Client: The target is a GreA/GreB transcription elongation factor C-terminal domain-containing protein from the Parcubacteria group, and the starting design is a 90-residue minibinder. How does it sit?

Target: MDNLKKSVVSAVIVEIELMISTAEKERQKAIEESQYHKGAMESCYDTFKEEAQYLMAAQDLRIRDLSGTVSALKVLLSKPIIQKERIEPSALVEIEDADNGTRSTYLILSEGGGISCSIDGRSVFTISVTSPLARVLIGLRSGGDVELNVGTTKKYFTVVSVS

Starting design: MLEKLVELLKNQDFEGFDELMEQYYMMAPNESAGRLLLESFAAHRLEARKKGEEDPEILKRQKKAVIKIVEKYFPDSDGKEKMIKFIEKH

Folding the sequences together gives this model.
């Protein structure tokens, strides 16, 4: 349990560092695209520039968020892992979909949800504490049941394990 | 995930696009989910315009699909309306 959680945190850090590198490249591409459309028809120029500026800003925000998440995870990795009974930030949680029995593993973070990585063939996803899924999971223990509304669909889960 | 979303949108795989956005919506704050959604649309649009690969009927379907996701997952707010206006404009 302790070794698995440290392995998950390490794998997430590696994935985030790759995502930062990718975001930096995409940001540079957006800068270049903005310059490429210089001199186009007025209406085309306005639309292309707006799209490129949006992509640049989105990549800036992504880089800043991911960098903060990496820093927090490195601090977490440097400390002894304390096993928790209740789901809280930094918990590694396994849940089961009540309808199809599919198990999913989540690392709960203060920020940085939606990151996936693989550990020994096992998929792990990060979720943010403010995400819809984390909001219904926080405070639960193994055996807890949740209902989550996702768009027009209701999903039902059971907490399998918490560490 | 951005690259996969752009590919799904480009290929008009709107069911796949919806499924991937649903996953992300569950795991991330609304602001991050909204940013990713618009980023995927903007990236697709910029690439399509650059390559001259635009079909008005395909674009219409793509806009409708992206707006449907905004309507499905995001609460009514000024931010939601700005998202829809961005999609309609581009």

Consultant: The binder's third helix lies along a helical stretch of the target, including Phe48, Tyr54 and Leu55, with salt bridges at both ends. The tip of its second helix makes backbone hydrogen bonds to target Ser128, Ser131 and Leu133. All structures and outcomes here are computed predictions, without any lab measurement.

Client: We replace only binder residues, comparing each mutant with the best design so far, the template. Glu39 touches target Leu55 and Ala58, hydrogen-bonds to Gln59 and pairs with Arg62. How does the glutamate 39 to lysine mutant bind?

Consultant: Far more weakly than the template, by prediction, with no reliable pose. Lysine probably turns attraction to Arg62 into repulsion.

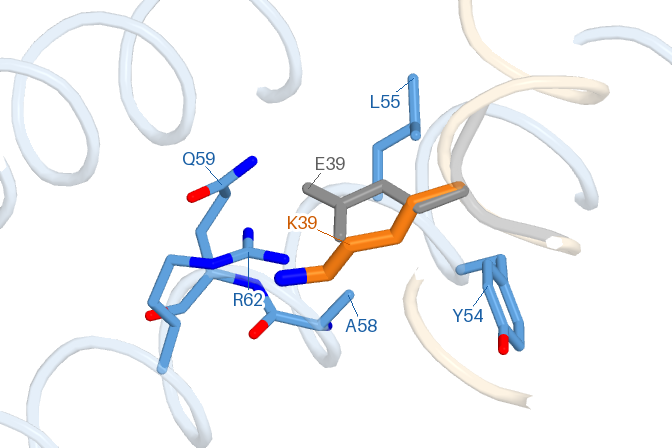
Glutamate 39 to lysine, overlaid on the template's pose near target Gln59 and Arg62, with the old side chain gray, the new orange and target residues blue. Throughout, dashed lines are the polar contacts of just the one model drawn; the text follows the consensus of the predictions, so the two can differ.

Client: Leu2 grazes target Gln59. Is the interaction likely to be reinforced by leucine 2 to serine?

Consultant: No, likely undermined. Ser2 makes no lasting contact, and binder Tyr24 leaves target Gly114. Leucine may help support the binder's fold.

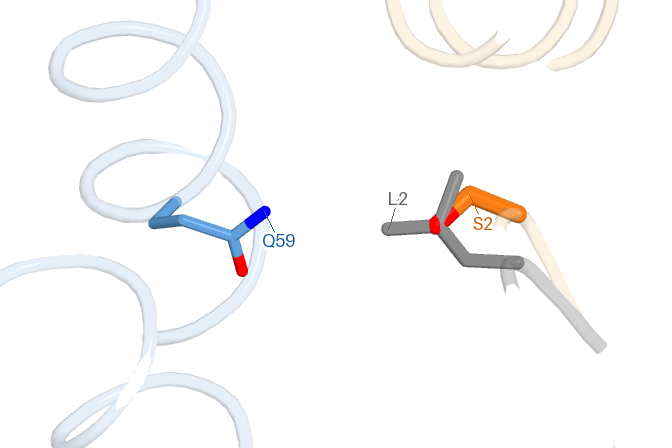
Leucine 2 to serine, with target Gln59.

Client: Met27 rests on target Tyr106, Gly114, Phe125 and Ile127, and Pro29 on Ser128. Would you expect methionine 27 to glutamine with proline 29 to serine to help?

Consultant: Yes, they should help, and this becomes the template. Gln27 keeps the backbone bond to Ser128 and most of the packing, while Ser29 skims Ser128 and Thr130. The contacts don't explain the gain, and neither replacement can be credited alone.

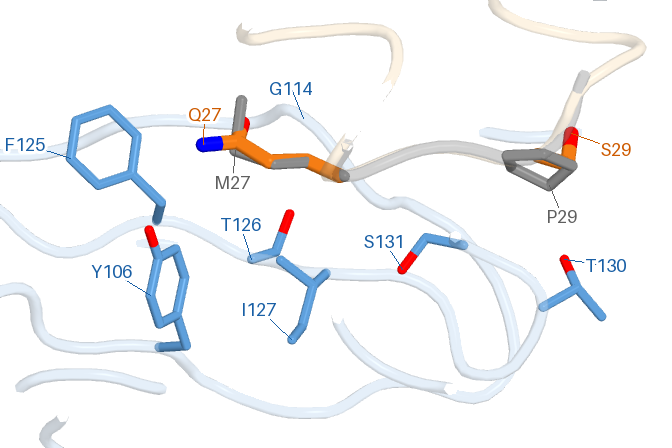
Methionine 27 to glutamine and proline 29 to serine, with target Phe125, Ile127 and Thr130.

Client: Glu22 touches target Val150, Glu39 pairs with Arg62, and Phe86 meets Tyr54. Do glutamate 22 to methionine, glutamate 39 to lysine and phenylalanine 86 to valine weaken binding?

Consultant: Yes, greatly, in the prediction, and no dependable pose emerges. Lys39 was damaging alone and could account for it.

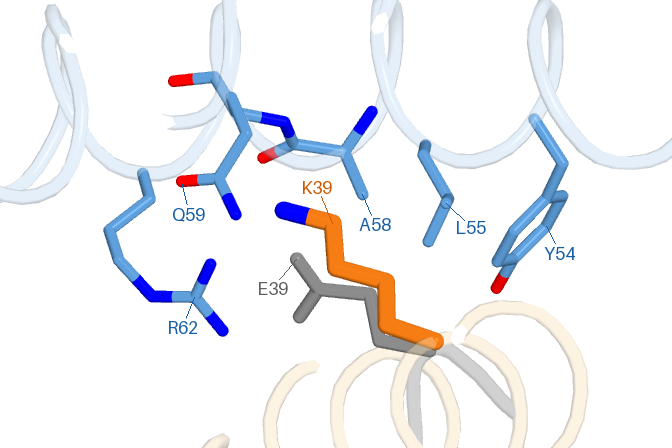
Glutamate 39 to lysine, overlaid on the template's pose near target Gln59 and Arg62.

Client: Gln27 lies against target Phe125 and Ile127, Ser29 skims Ser128, and Lys80 has no steady contact. True or false: with glutamine 27 to methionine, serine 29 to proline and lysine 80 to arginine, the binder no longer matches the template.

Consultant: True, it is predicted to bind less well. Met27 packs similarly, Pro29 returns to Ser128, and Arg80 stays clear. Undoing the earlier pair probably explains the loss.

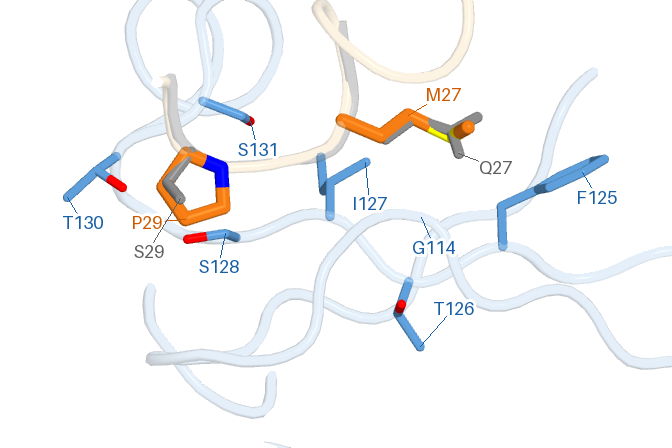
Glutamine 27 to methionine and serine 29 to proline, with target Phe125, Ile127 and Ser128.

Client: Met26 touches target Pro132, Leu148 and Val150, Leu46 meets Phe48 and Ala52, and Lys50 pairs with Glu33. Is a mutant with methionine 26 to aspartate, leucine 46 to glutamine and lysine 50 to glutamate predicted to bind more strongly?

Consultant: No, far more weakly, and its placement is uncertain. Two hydrophobic contacts turn polar and an acid would face Glu33; any of these could contribute.

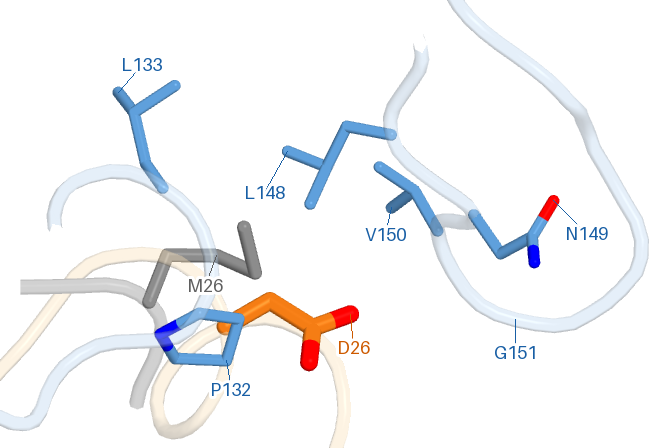
Methionine 26 to aspartate, with target Pro132, Leu148 and Val150.

Client: Ala42 touches target Leu55. How does the alanine 42 to isoleucine mutant compare?

Consultant: It is predicted to bind more tightly and becomes the template. Ile42 reaches Glu51 and Tyr54 as well as Leu55, probably filling space that alanine leaves empty.

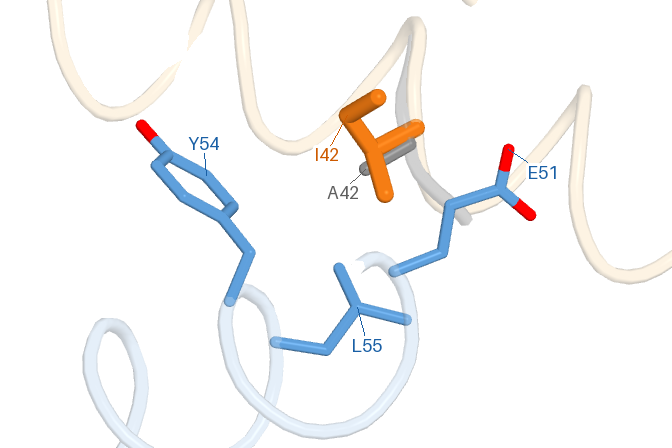
Alanine 42 to isoleucine, with target Glu51, Tyr54 and Leu55.

Client: Gln27 rests by target Tyr106 and Phe125, Ile42 spans Glu51, Tyr54 and Leu55, and Lys50 pairs with Glu33. Are glutamine 27 to methionine, isoleucine 42 to alanine and lysine 50 to glutamate likely to reinforce the interaction?

Consultant: No, they likely undermine it. Met27 loses Tyr106, Ala42 reaches only Leu55, and Glu50 touches Phe48 but sits near the like-charged Glu33. Lost packing and repulsion may both matter.

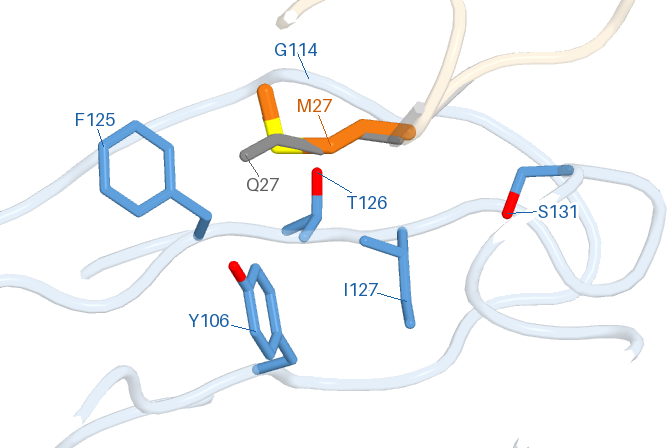
Glutamine 27 to methionine, with target Tyr106, Phe125 and Ile127.

Client: Tyr25 leans on target Pro132, and Ala28 brushes Gly113 and its surroundings. Would tyrosine 25 to arginine with alanine 28 to leucine help?

Consultant: No, predicted engagement seems unaffected, so the template stays. Arg25 only grazes Pro132, while Leu28 settles against Gly113. Small gains and losses may cancel.

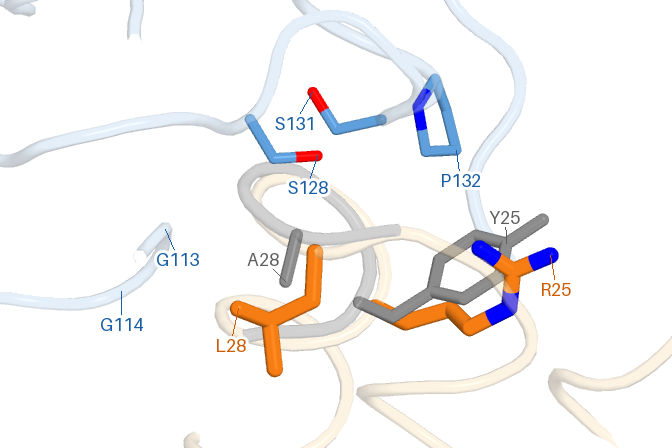
Tyrosine 25 to arginine and alanine 28 to leucine, with target Gly113 and Pro132.

Client: Binder Ala48, Asp55 and Gly79 have no steady target contacts. Do alanine 48 to valine, aspartate 55 to asparagine and glycine 79 to lysine weaken binding?

Consultant: No, they are predicted to strengthen it, and all three join the template. The new residues also stay off the target, so contacts offer no explanation. Replacing a helical glycine might steady the fold, but that is a guess.

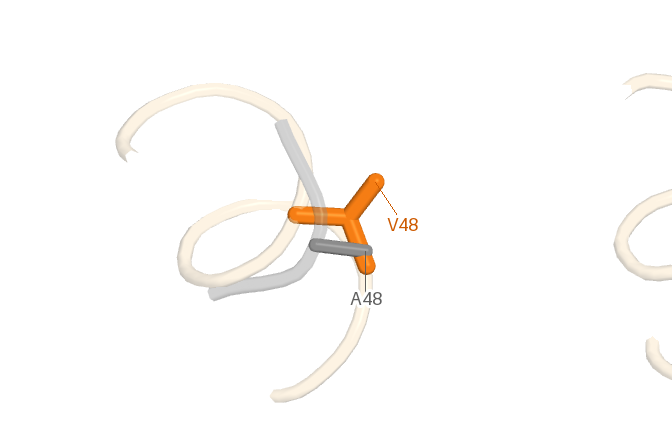
Alanine 48 to valine, with no target residue close enough to draw.

Client: Arg35 lies on target Leu61 and pairs with Asp65. True or false: with arginine 35 to tyrosine, the binder falls short of the template.

Consultant: True, its predicted binding is much poorer. Tyr35 touches Tyr54, Ala57, Ala58 and Leu61, but the salt bridge is gone and other contacts along the helix shift. Extra packing apparently cannot replace that charge pair.

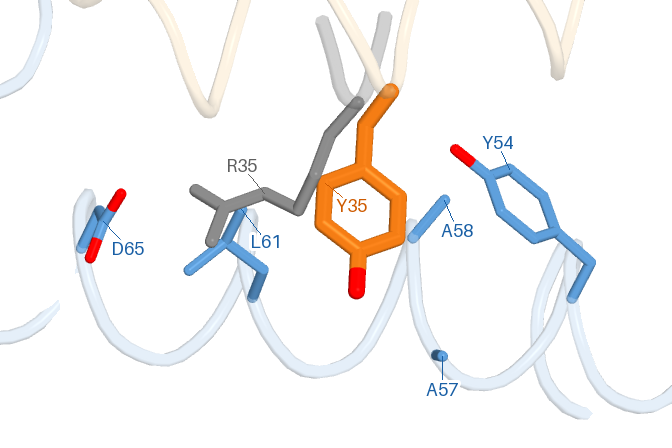
Arginine 35 to tyrosine, with target Tyr54, Leu61 and Asp65.

Client: Arg35, Glu39 and Lys89 pair with target Asp65, Arg62 and Glu50, respectively. Do arginine 35 to tyrosine, glutamate 39 to leucine and lysine 89 to histidine strengthen predicted binding?

Consultant: No, it appears far weaker, with no trustworthy pose. Three salt bridges are probably forfeited, although Tyr35 was already costly alone.

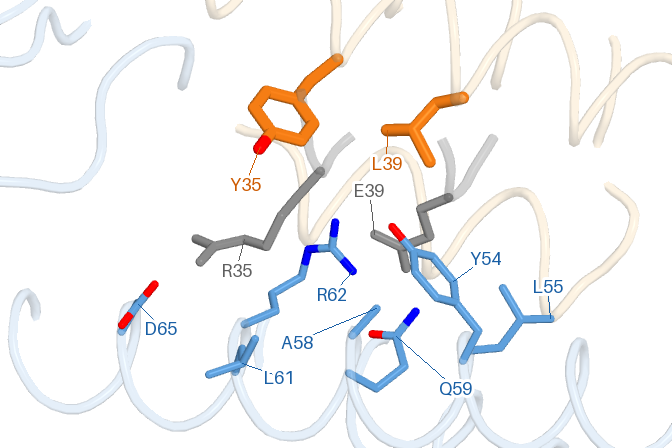
Glutamate 39 to leucine and arginine 35 to tyrosine, overlaid on the template's pose near target Arg62 and Asp65.

Client: Ile42 and Leu46 flank target Leu55, and Arg49 pairs with Glu51. How does a mutant with isoleucine 42 to glutamate, leucine 46 to serine and arginine 49 to tyrosine bind?

Consultant: Much more weakly than the template, as modelled. Glu42 sits near the like-charged Glu51, Ser46 hardly reaches the target, and Tyr49 trades the salt bridge for contact with Phe48. Repulsion and lost packing plausibly add up.

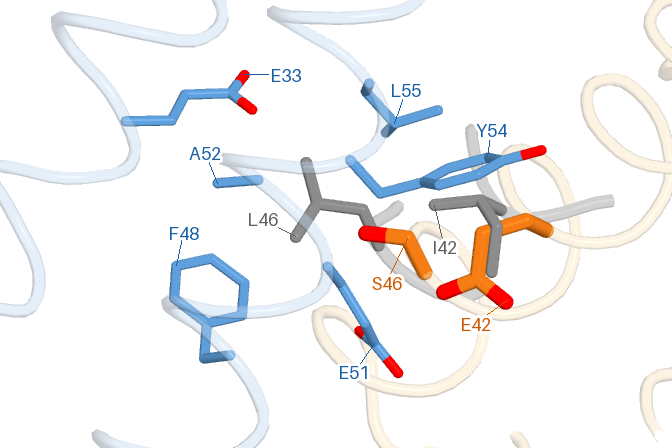
Isoleucine 42 to glutamate and leucine 46 to serine, with target Phe48, Glu51 and Leu55.

Client: Leu8 is off the interface, Leu46 touches target Phe48, Ala52 and Leu55, and Phe86 meets Tyr54. Are leucine 8 to tyrosine, leucine 46 to tyrosine and phenylalanine 86 to isoleucine likely to reinforce the interaction?

Consultant: No, it is likely left as is, and the template stands. Tyr8 stays clear, Tyr46 adds Glu33 and Glu51, and Ile86 loses Tyr54. These changes may be minor or offsetting.

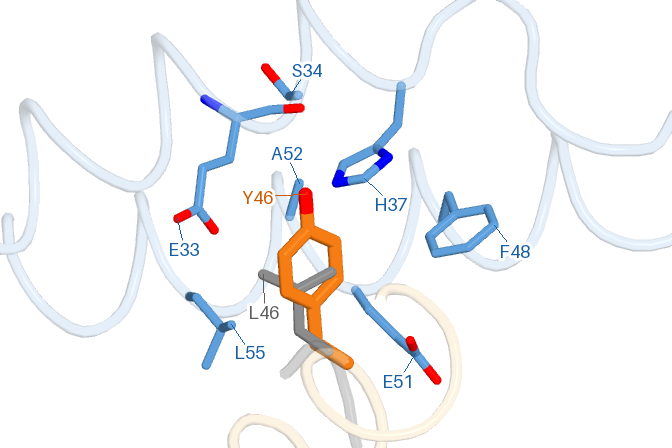
Leucine 46 to tyrosine, with target Glu33, Phe48 and Leu55.

Client: With Leu46 on that same patch, would you expect leucine 46 to valine alone to help?

Consultant: No, predicted engagement is about the same, so leucine stays. Val46 keeps Phe48 and Leu55 and swaps Ala52 for Glu51, suggesting a smaller hydrophobic side chain suffices.

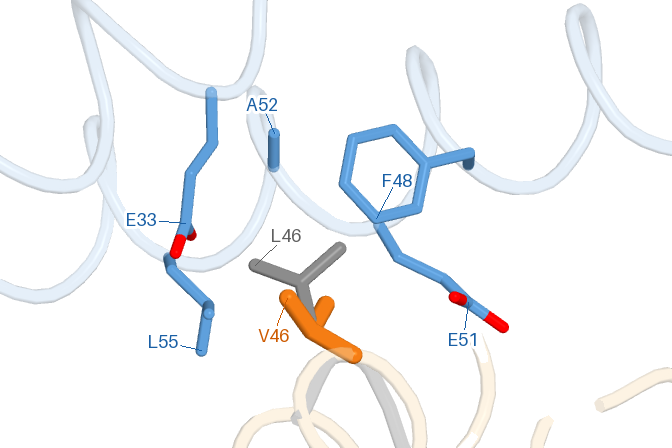
Leucine 46 to valine, with target Phe48, Glu51 and Leu55.

Client: Tyr25 touches target Pro132, and Phe86 touches Tyr54. Do tyrosine 25 to valine and phenylalanine 86 to leucine weaken binding?

Consultant: No, modelled binding looks unaffected, and the template is kept. Val25 just brushes Pro132, while Leu86 still meets Tyr54. Neither ring seems essential.

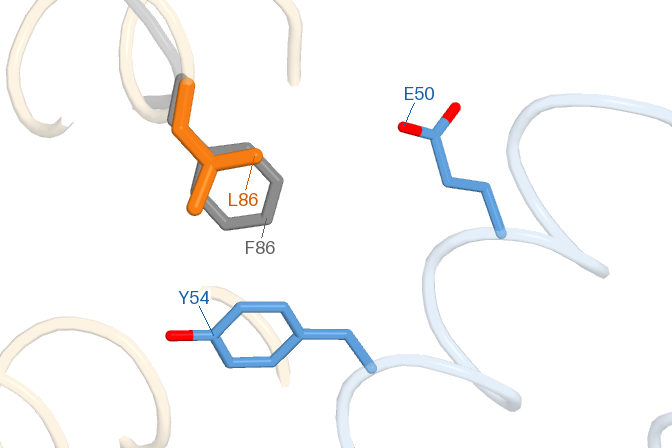
Phenylalanine 86 to leucine, with target Glu50 and Tyr54.

Client: Which design is best overall?

Consultant: The one carrying Gln27, Ser29, Ile42, Val48, Asn55 and Lys79. It has a confidently modelled interface and is predicted to bind far better than the start.

Its sequence: MLEKLVELLKNQDFEGFDELMEQYYMQASNESAGRLLLESFIAHRLEVRKKGEENPEILKRQKKAVIKIVEKYFPDSDKKEKMIKFIEKH

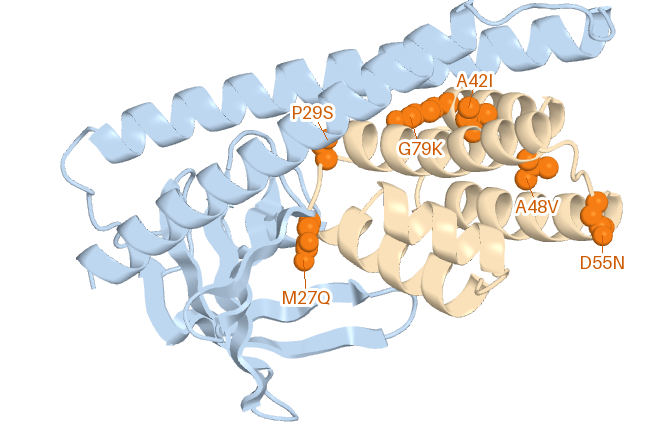
The final complex, with the target pale blue, the binder pale orange and side chains that differ from the start as orange spheres.

Client: What does this target want from a binder?

Consultant: The predictions most clearly favor binder Arg35 facing target Asp65, Glu39 facing Arg62 and Gln59, and a hydrophobic Ile42 against Tyr54 and Leu55. Position 46 accepts hydrophobic side chains of several sizes, while 25 and 86 look permissive.

Evidence from combined replacements also favors Gln27 with Ser29 beside the target's strands, Met26 against Leu148, and positive charges at binder 49 and 50 facing Glu51 and Glu33. Away from the interface, Val48, Asn55 and Lys79 help as a group.

The predictions argue against placing like charges together, trading salt bridges for bulk, putting small polar or acidic residues on the hydrophobic patches, and replacing Leu2 with serine.